Target, small, acid-soluble spore protein I from Bacillales: MDLNLRHAIMQNVANNTKEQLEDTIEDAIQRGEEKYLPGLGVLFEAIWNHASEQQKDEMLATLEQAVKQQA

Starting antibody Fv, numbered sequentially along each chain: VH: QVQLVQSGAEVKKPGASVKVSCKASGYDITSYYLNWMRQAPGQGLEWMGWILQLRGRIKYADKFQGRVTFTLDTSISTAYMELSRLRSDDTAVYYCARGPPSEKQAGDYWGQGTLVTVSS VL: DVVMTQSPLSLPVTLGQPASISCRSSQSVLDFMGDTLLHWYLQKPGQSPQLLIYKVSNRASGVPDRFSGSGSGTDFTLKISRVEAEDVGVYYCMQSQFHPYTFGQGTKLEIK

Structure prediction before any mutation:
């Protein structure tokens, strides 16, 4: 994947509302195909790069719990 | 052979509830979206929502939120749609339809429809 | 809600002639990976709807190749190259990118 994918994903959702972004994320997860993983990765990167330190702490706490349950 | 068979027509009074069944055969009912649509006499199609048992998820169209309930009995491969506090404008043919996750369209296979008539 | 607007709503066609149905969405129905979730259904008289075209241009199994779909952005078209008697019914476009899923008003195709 390259910079073109990042720009394409962000362009495709540029006019999504918060509700529409939620639906996009949940739909990608529910459809379950590997082809959606790079797109979800781009959206997570955007979230991470715009999150406050407090928001990052909350996301990391959640991720830590999730990975422990996988192990 | 994929098939969706719905329960028979119903006549209800305003204020009552109706529960329409949709029995699936030929596929695993838990792995696909099961969409519910309705069509008032002489009118177009209206999406009511879906249930996806594999993920434990349900989505209702806002218009029906609070009046509609989708359930699924996996032991008999049967989905149910219950609509409460019926009004005369709920008179319609109600359809269930299987939605493949990869295509995310309303239905590649549809039930035969169930006419629900609400009259005083 | 995404509003789907079909044109025309009534389409009388001479047998053997082409037909074209327009569908416009009030906003893009492109998913984040670039697929457009715009579909077409046919409801023949007295029958349940049946899928014709999914994701703009893909024919469903068993659909004759005289049916084709096209479009991009917010403007989509269903074409029948040569109308046959069995094509009579109401055609609906539908989007599934956003909840609620929404249908167009329907286009009633009749043989004149």
């Amino acid at each position: 994947m390259d910079l073109n994918l990042r720009h394409a994903i962000m362009q495709n959702v540029a006019n999504n509302t918060k509700e529409q972004l939620e639906d996009t994320i949940e739909d990608a997860i529910q459809r379950g195909e590997e082809k959606y993983l790079p797109g979800l990765g781009v959206l997570f990167e955007a979230i991470w790069n715009h999150a406050s330190e407090q928001q990052k702490d909350e996301m990391l706490a959640t991720l830590e719990q999730a990975v422990k349950q996988q192990a | 052979q994929v098939q969706l068979v719905q329960s028979g027509a119903e006549v209800k009074k305003p204020g009552a509830s109706v529960k329409v069944s949709c029995k699936a055969s030929g596929y695993d009912i838990t792995s696909y979206y099961l969409n519910w649509m309705r069509q008032a006499p002489g009118q177009g199609l209206e999406w009511m929502g879906w249930i996806l048992q594999l993920r434990g998820r349900i989505k209702y169209a806002d218009k029906f939120q609070g009046r509609v309930t989708f359930t699924l009995d996996t032991s008999i491969s049967t989905a149910y749609m219950e609509l409460s506090r019926l009004r005369s404008d709920d008179t319609a043919v109600y359809y269930c339809a299987r939605g493949p996750p990869s295509e995310k369209q309303a239905g590649d296979y549809w039930g035969q429809g169930t006419l629900v008539t609400v009259s005083s | 809600d995404v509003v789907m607007t079909q044109s025309p709503l009534s389409l009388p066609v001479t047998l053997g002639q082409p037909a074209s149905i327009s569908c416009r969405s009030s906003q893009s129905v492109l998913d984040f990976m670039g697929d457009t979730l715009l579909h077409w259904y046919l409801q023949k008289p007295g029958q349940s709807p049946q899928l014709l075209i999914y994701k703009v241009s893909n024919r469903a199994s068993g659909v004759p190749d005289r049916f084709s779909g096209s479009g991009s952005g917010t403007d989509f078209t269903l074409k029948i190259s040569r109308v046959e008697a069995e094509d009579v019914g109401v055609y609906y476009c539908m989007q599934s990118q956003f909840h609620p899923y929404t249908f167009g008003q329907g286009t009633k195709l009749e043989i004149k």

All structures and outcomes here are computed predictions, and none has been confirmed by experiment.

## Light-chain H99T

With light-chain H99T, affinity for the target will probably stay put. Histidine and threonine both only graze target D23 from this CDR-L3 position, so there seems to be little to lose. The starting design remains the baseline.

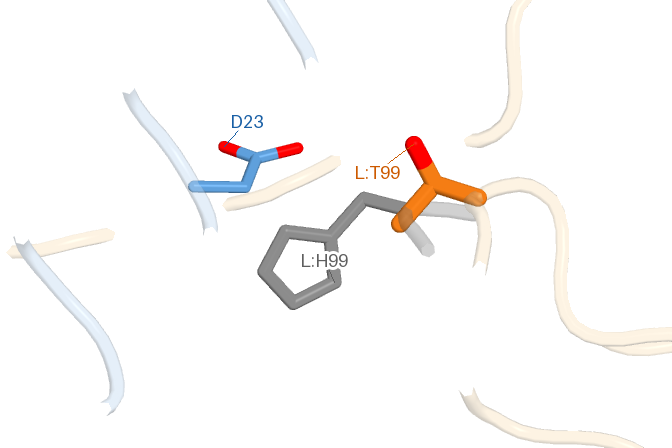
Light-chain H99T beside target D23, with the old side chain in gray, the new one in orange and the target in blue. In every panel, a dashed line is a polar contact in that particular model; only those that persist from model to model count as bonds in the text.

## Light-chain F98Y

For light-chain F98Y, the prediction is unchanged binding, and the baseline stays. Either ring rests against target Q20 from CDR-L3, and the added hydroxyl finds no partner of its own.

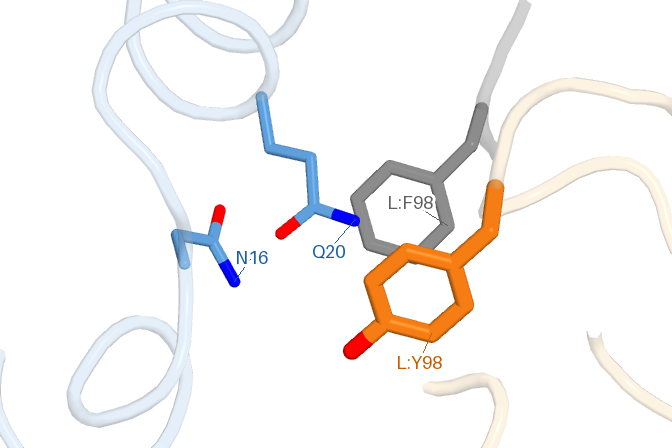
Light-chain F98Y with target N16 and Q20.

## Light-chain G34P

Computationally, the light-chain G34P variant binds far more weakly than the baseline and is dropped. This CDR-L1 glycine only brushes target N12, and the proline variant gives no reliable model of the complex. Proline's restricted backbone may be incompatible with the shape the loop needs.

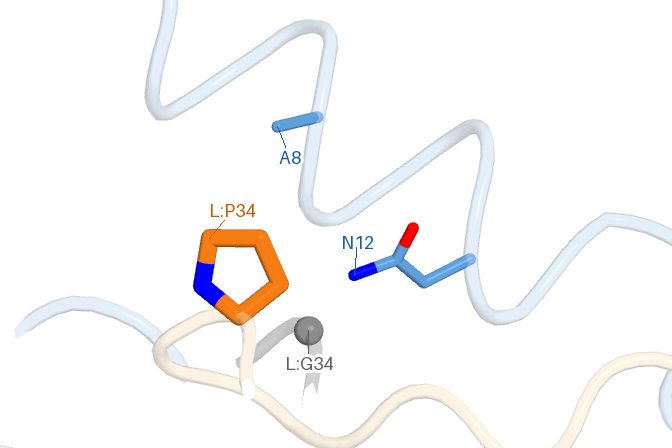
Light-chain G34P with target A8 and N12.

## Heavy-chain Y33F

If you make heavy-chain Y33F, predicted binding holds about level, so the baseline stands. Without its hydroxyl, this CDR-H1 residue loses a hydrogen bond to target Q30, while the ring now lies against target R31. The two effects may offset each other.

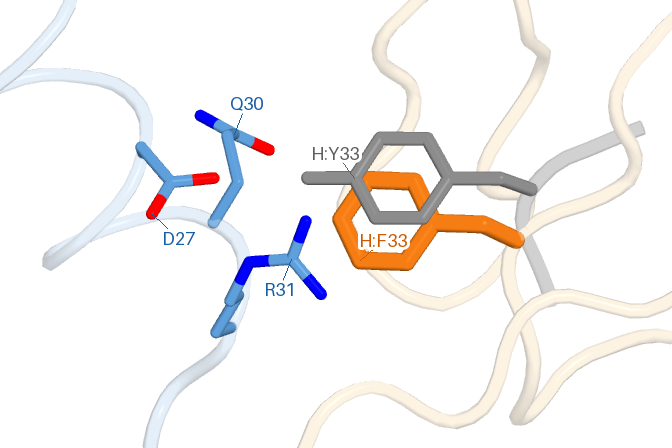
Heavy-chain Y33F with target D27, Q30 and R31.

## Light-chain D31N

With light-chain D31N, affinity is expected to stay about the same, and the change is not kept. The CDR-L1 aspartate lightly touches target N12, R31 and Y36, whereas asparagine grazes only N12. The negative charge appears dispensable here.

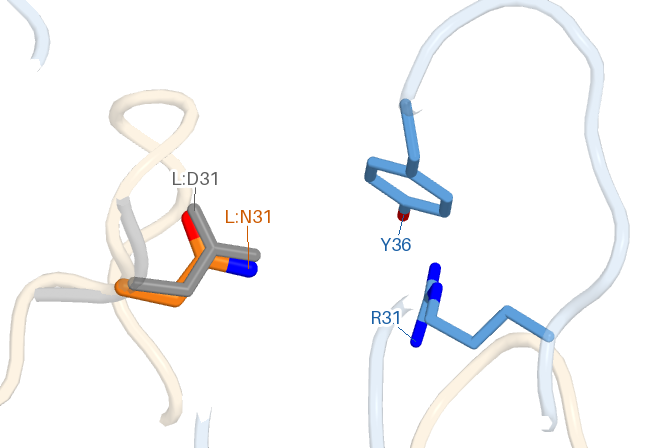
Light-chain D31N with target R31 and Y36.

## Heavy-chain K59R

The prediction for heavy-chain K59R is binding on a par with the baseline, which stays. The CDR-H2 lysine scarcely reaches target D23, while arginine forms salt bridges with target E22 and D23. Neighboring salt bridges rearrange and heavy-chain Y33 loses its hydrogen bond to target Q30, which may cancel any benefit.

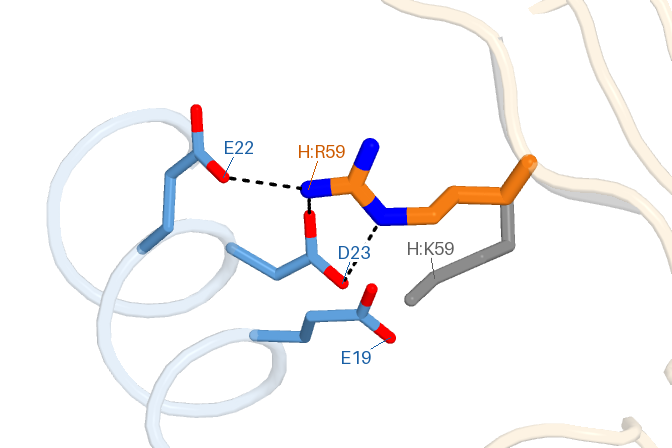
Heavy-chain K59R with target E19, E22 and D23, the old binder overlaid on the new pose.

## Light-chain M33I

In the model, the light-chain M33I variant binds more tightly than the baseline. This CDR-L1 side chain keeps its contact with target Y36 and trades target I9 for K35, which also gains a salt bridge to light-chain D35. The shorter, branched isoleucine may seat the loop better against these two target loop residues. The variant becomes the baseline.

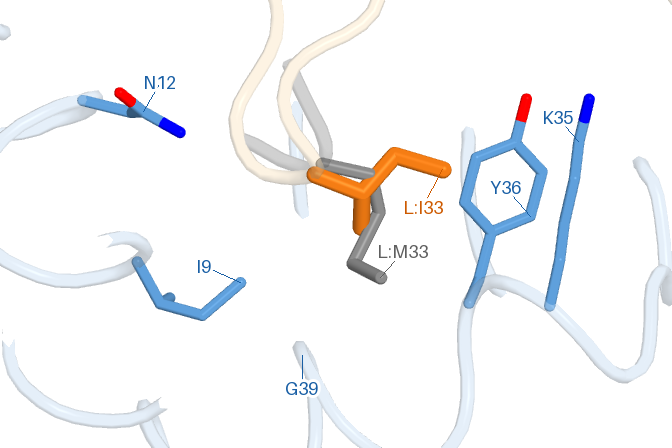
Light-chain M33I with target I9, N12, K35, Y36 and G39.

## Light-chain F32L

If you make light-chain F32L, predicted binding rises sharply. Leucine keeps the backbone hydrogen bond to target N12 and the packing against target T24, A28, G39, L40 and L43, giving up only Y36. This largely nonpolar pocket among the helices probably fits a compact aliphatic side chain better than a ring.

Contacts also shift elsewhere, including new hydrogen bonds from light-chain Q27 to target Q20 and from heavy-chain R55 to the backbone of target Q30. The change joins light-chain M33I in the baseline.

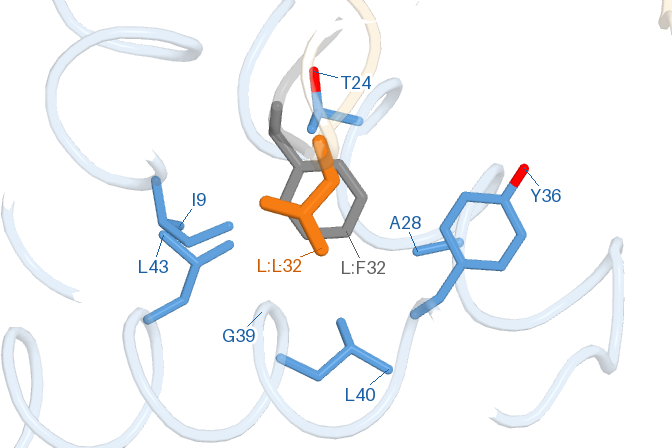
Light-chain F32L with target I9, T24, A28, Y36, G39, L40 and L43.

## Light-chain D31K

With light-chain D31K, affinity is expected to fall steeply, and the change is discarded. In the current baseline, the aspartate forms a salt bridge with target R31 while sitting near the like-charged target D27. The lysine variant cannot be placed on the target with confidence. Since neutral asparagine is tolerated in the starting design, added length or repulsion from target R31 is a likelier cause than loss of the acid.

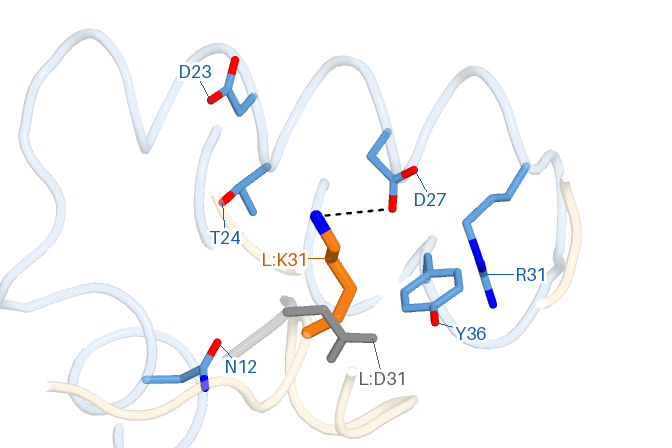
Light-chain D31K with target N12, D23, T24, D27, R31 and Y36.

## Heavy-chain P101Y

For heavy-chain P101Y, computed binding is essentially unchanged, and the baseline stays. The CDR-H3 proline makes only glancing contact with target R31. Tyrosine, despite its size, merely skims target Q30 and R31.

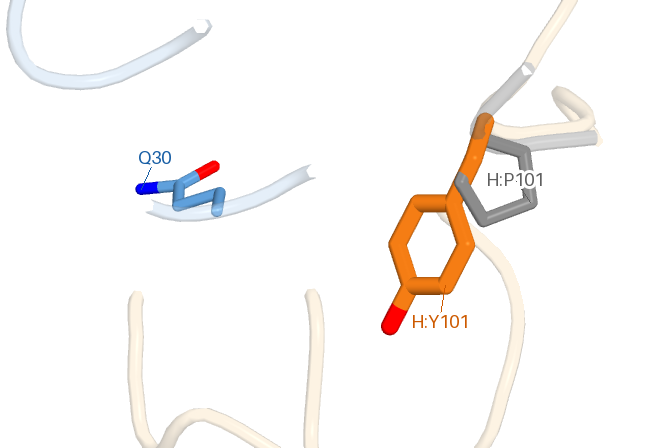
Heavy-chain P101Y with target Q30.

## Light-chain G34N

Computationally, the light-chain G34N variant binds less well than the baseline and is set aside. Both residues just brush target N12, so the contacts do not explain the drop. Together with the proline result, it suggests that the loop needs glycine's flexibility or small size.

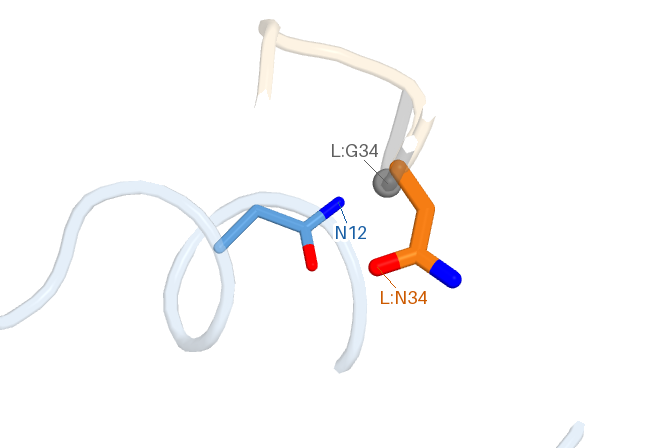
Light-chain G34N with target N12.

## Light-chain F98K

If you make light-chain F98K, predicted binding drops a long way, so phenylalanine stays. The ring lies against target N16 and Q20, while lysine retains only Q20. Light-chain L32 also loses contact with target A28, and light-chain H99 loses a backbone hydrogen bond to target D23. A flexible, charged chain seems a poor substitute for a broad aromatic face.

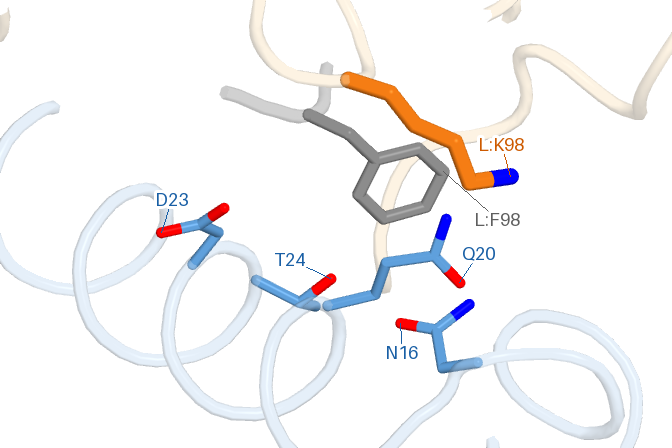
Light-chain F98K with target N16, Q20, D23 and T24.

## Light-chain F98H

With light-chain F98H, affinity is predicted to decrease, and the baseline is retained. Like lysine, histidine holds target Q20 but loses N16, and light-chain L32 again parts from target A28. The smaller, more polar ring may replace only some of phenylalanine's packing.

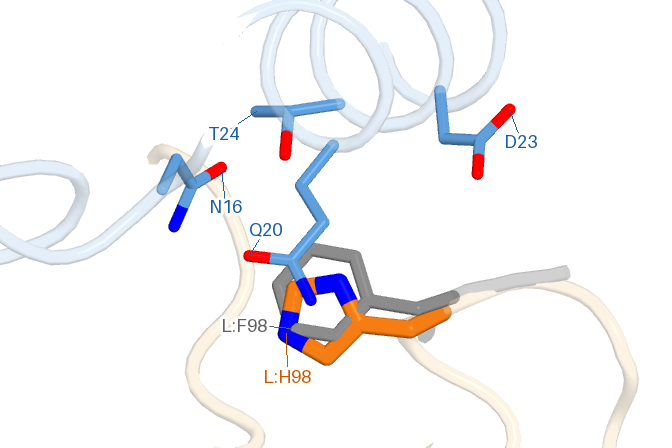
Light-chain F98H with target N16, Q20, D23 and T24.

## Light-chain L32Y

The prediction for light-chain L32Y is much weaker binding than the baseline, so leucine stays. Tyrosine picks up target I9 and Y36, including a hydrogen bond to the Y36 backbone, but loses target L40. Heavy-chain Y33 and R55 also lose their hydrogen bonds to target Q30. As with phenylalanine, a bulky ring in this pocket may disturb how the rest of the antibody sits.

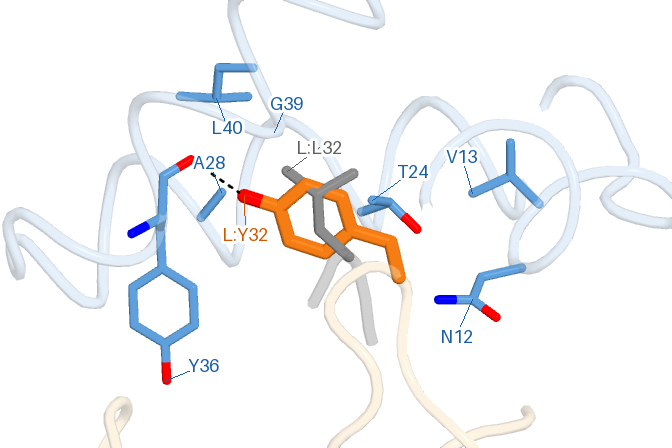
Light-chain L32Y with target N12, V13, T24, A28, Y36, G39 and L40.

## Heavy-chain P101I

In the model, the heavy-chain P101I variant binds more strongly than the baseline. Where proline hardly reaches target R31, isoleucine packs against it, and the other contacts are unchanged. The branched hydrocarbon plausibly suits the nonpolar stretch of the arginine side chain. This change is carried into the baseline.

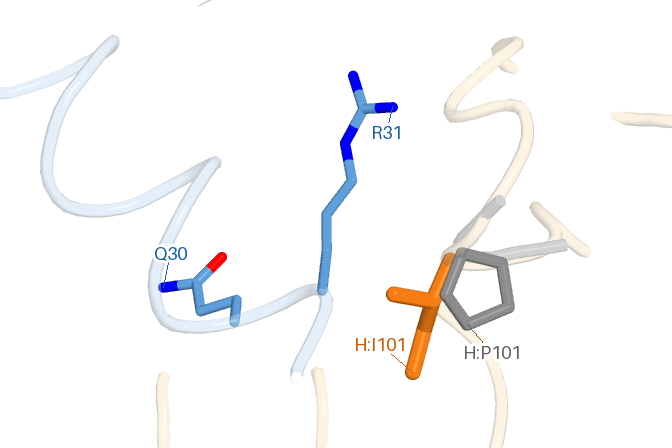
Heavy-chain P101I with target Q30 and R31.

## Light-chain L32M

If you make light-chain L32M, computed binding goes down, and leucine is kept. Methionine preserves all of leucine's contacts and adds target I9, so contacts alone do not account for the loss. Its longer, more flexible chain may fit the pocket less snugly.

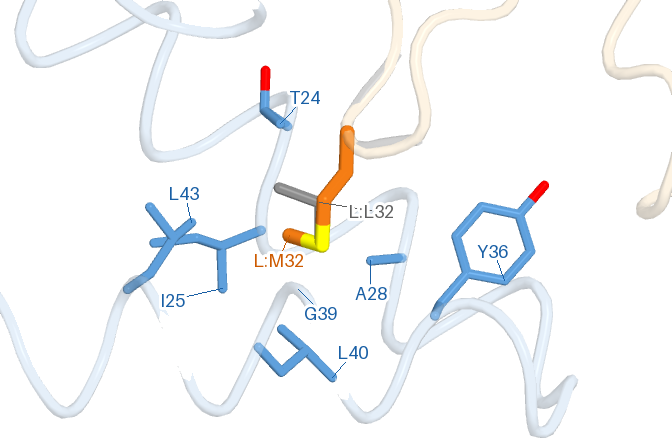
Light-chain L32M with target T24, I25, A28, Y36, G39, L40 and L43.

## Light-chain D31S

With light-chain D31S, affinity is expected to hold steady, leaving the baseline as it is. Serine only skims target N12, D27 and Y36. It gives up the salt bridge to target R31 but also removes a negative charge near target D27, and these effects may balance.

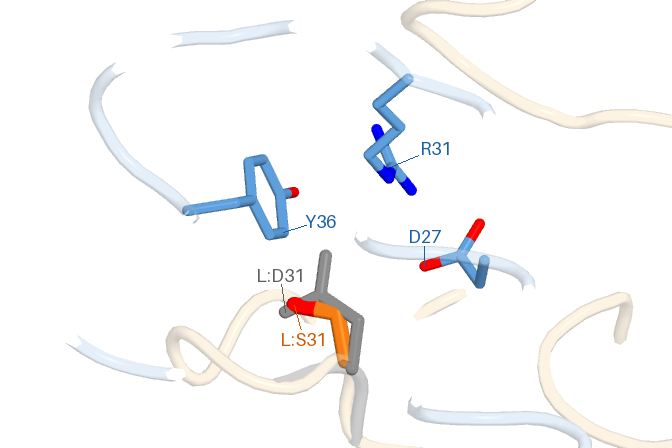
Light-chain D31S with target D27, R31 and Y36.

## Light-chain Q97N

For light-chain Q97N, the prediction is weakened binding, and the change is dropped. The CDR-L3 glutamine hydrogen-bonds to target T24. Asparagine, one methylene shorter, apparently cannot span that gap and only grazes target D23. Light-chain L32 also loses its contact with target A28.

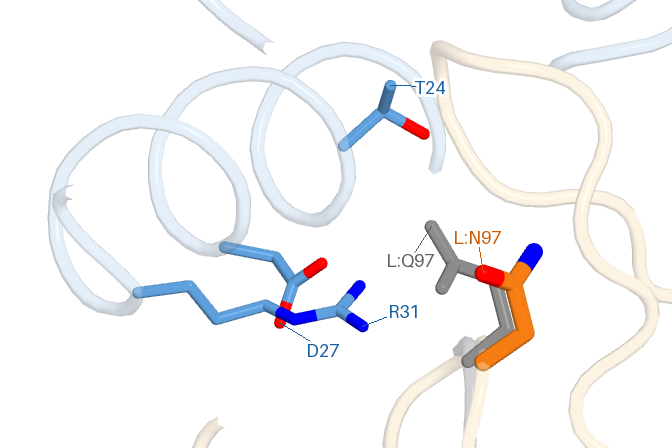
Light-chain Q97N with target T24, D27 and R31.

## Best variant overall

The highest-ranked variant combines light-chain F32L and M33I with heavy-chain P101I. It is predicted to bind far better than the starting design, and its interface is modelled with confidence.

Sequence: VH: QVQLVQSGAEVKKPGASVKVSCKASGYDITSYYLNWMRQAPGQGLEWMGWILQLRGRIKYADKFQGRVTFTLDTSISTAYMELSRLRSDDTAVYYCARGPISEKQAGDYWGQGTLVTVSS VL: DVVMTQSPLSLPVTLGQPASISCRSSQSVLDLIGDTLLHWYLQKPGQSPQLLIYKVSNRASGVPDRFSGSGSGTDFTLKISRVEAEDVGVYYCMQSQFHPYTFGQGTKLEIK

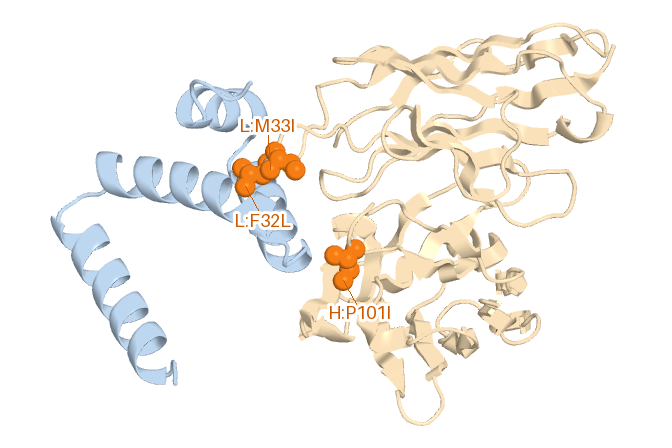
The whole final complex, with the target in pale blue, the binder in pale orange and the side chains that differ from the start as orange spheres.

## What this target wants from a binder

The predictions favor branched aliphatic side chains at three positions. Light-chain L32 matters most, filling the pocket lined by target T24, A28, G39, L40 and L43. Light-chain I33 lies against target K35 and Y36, and heavy-chain I101 against target R31. Also favored are glycine at light-chain 34, glutamine at light-chain 97 to reach target T24, and phenylalanine or tyrosine at light-chain 98 against target Q20.

Polar contacts complete the modelled interface: heavy-chain Y33 and R55 with target Q30, heavy-chain R57 with target E26, heavy-chain K104 with target D27, and light-chain H99 with target D23. Heavy-chain Y33F and light-chain H99T are nonetheless tolerated in the starting design, and extra salt bridges from heavy-chain 59 bring no predicted gain. Light-chain 31 accepts aspartate, asparagine or serine.

On the light chain, the predictions disfavor lysine at 31, phenylalanine, tyrosine or methionine at 32, proline or asparagine at 34, the shorter asparagine at 97, and lysine or histidine at 98.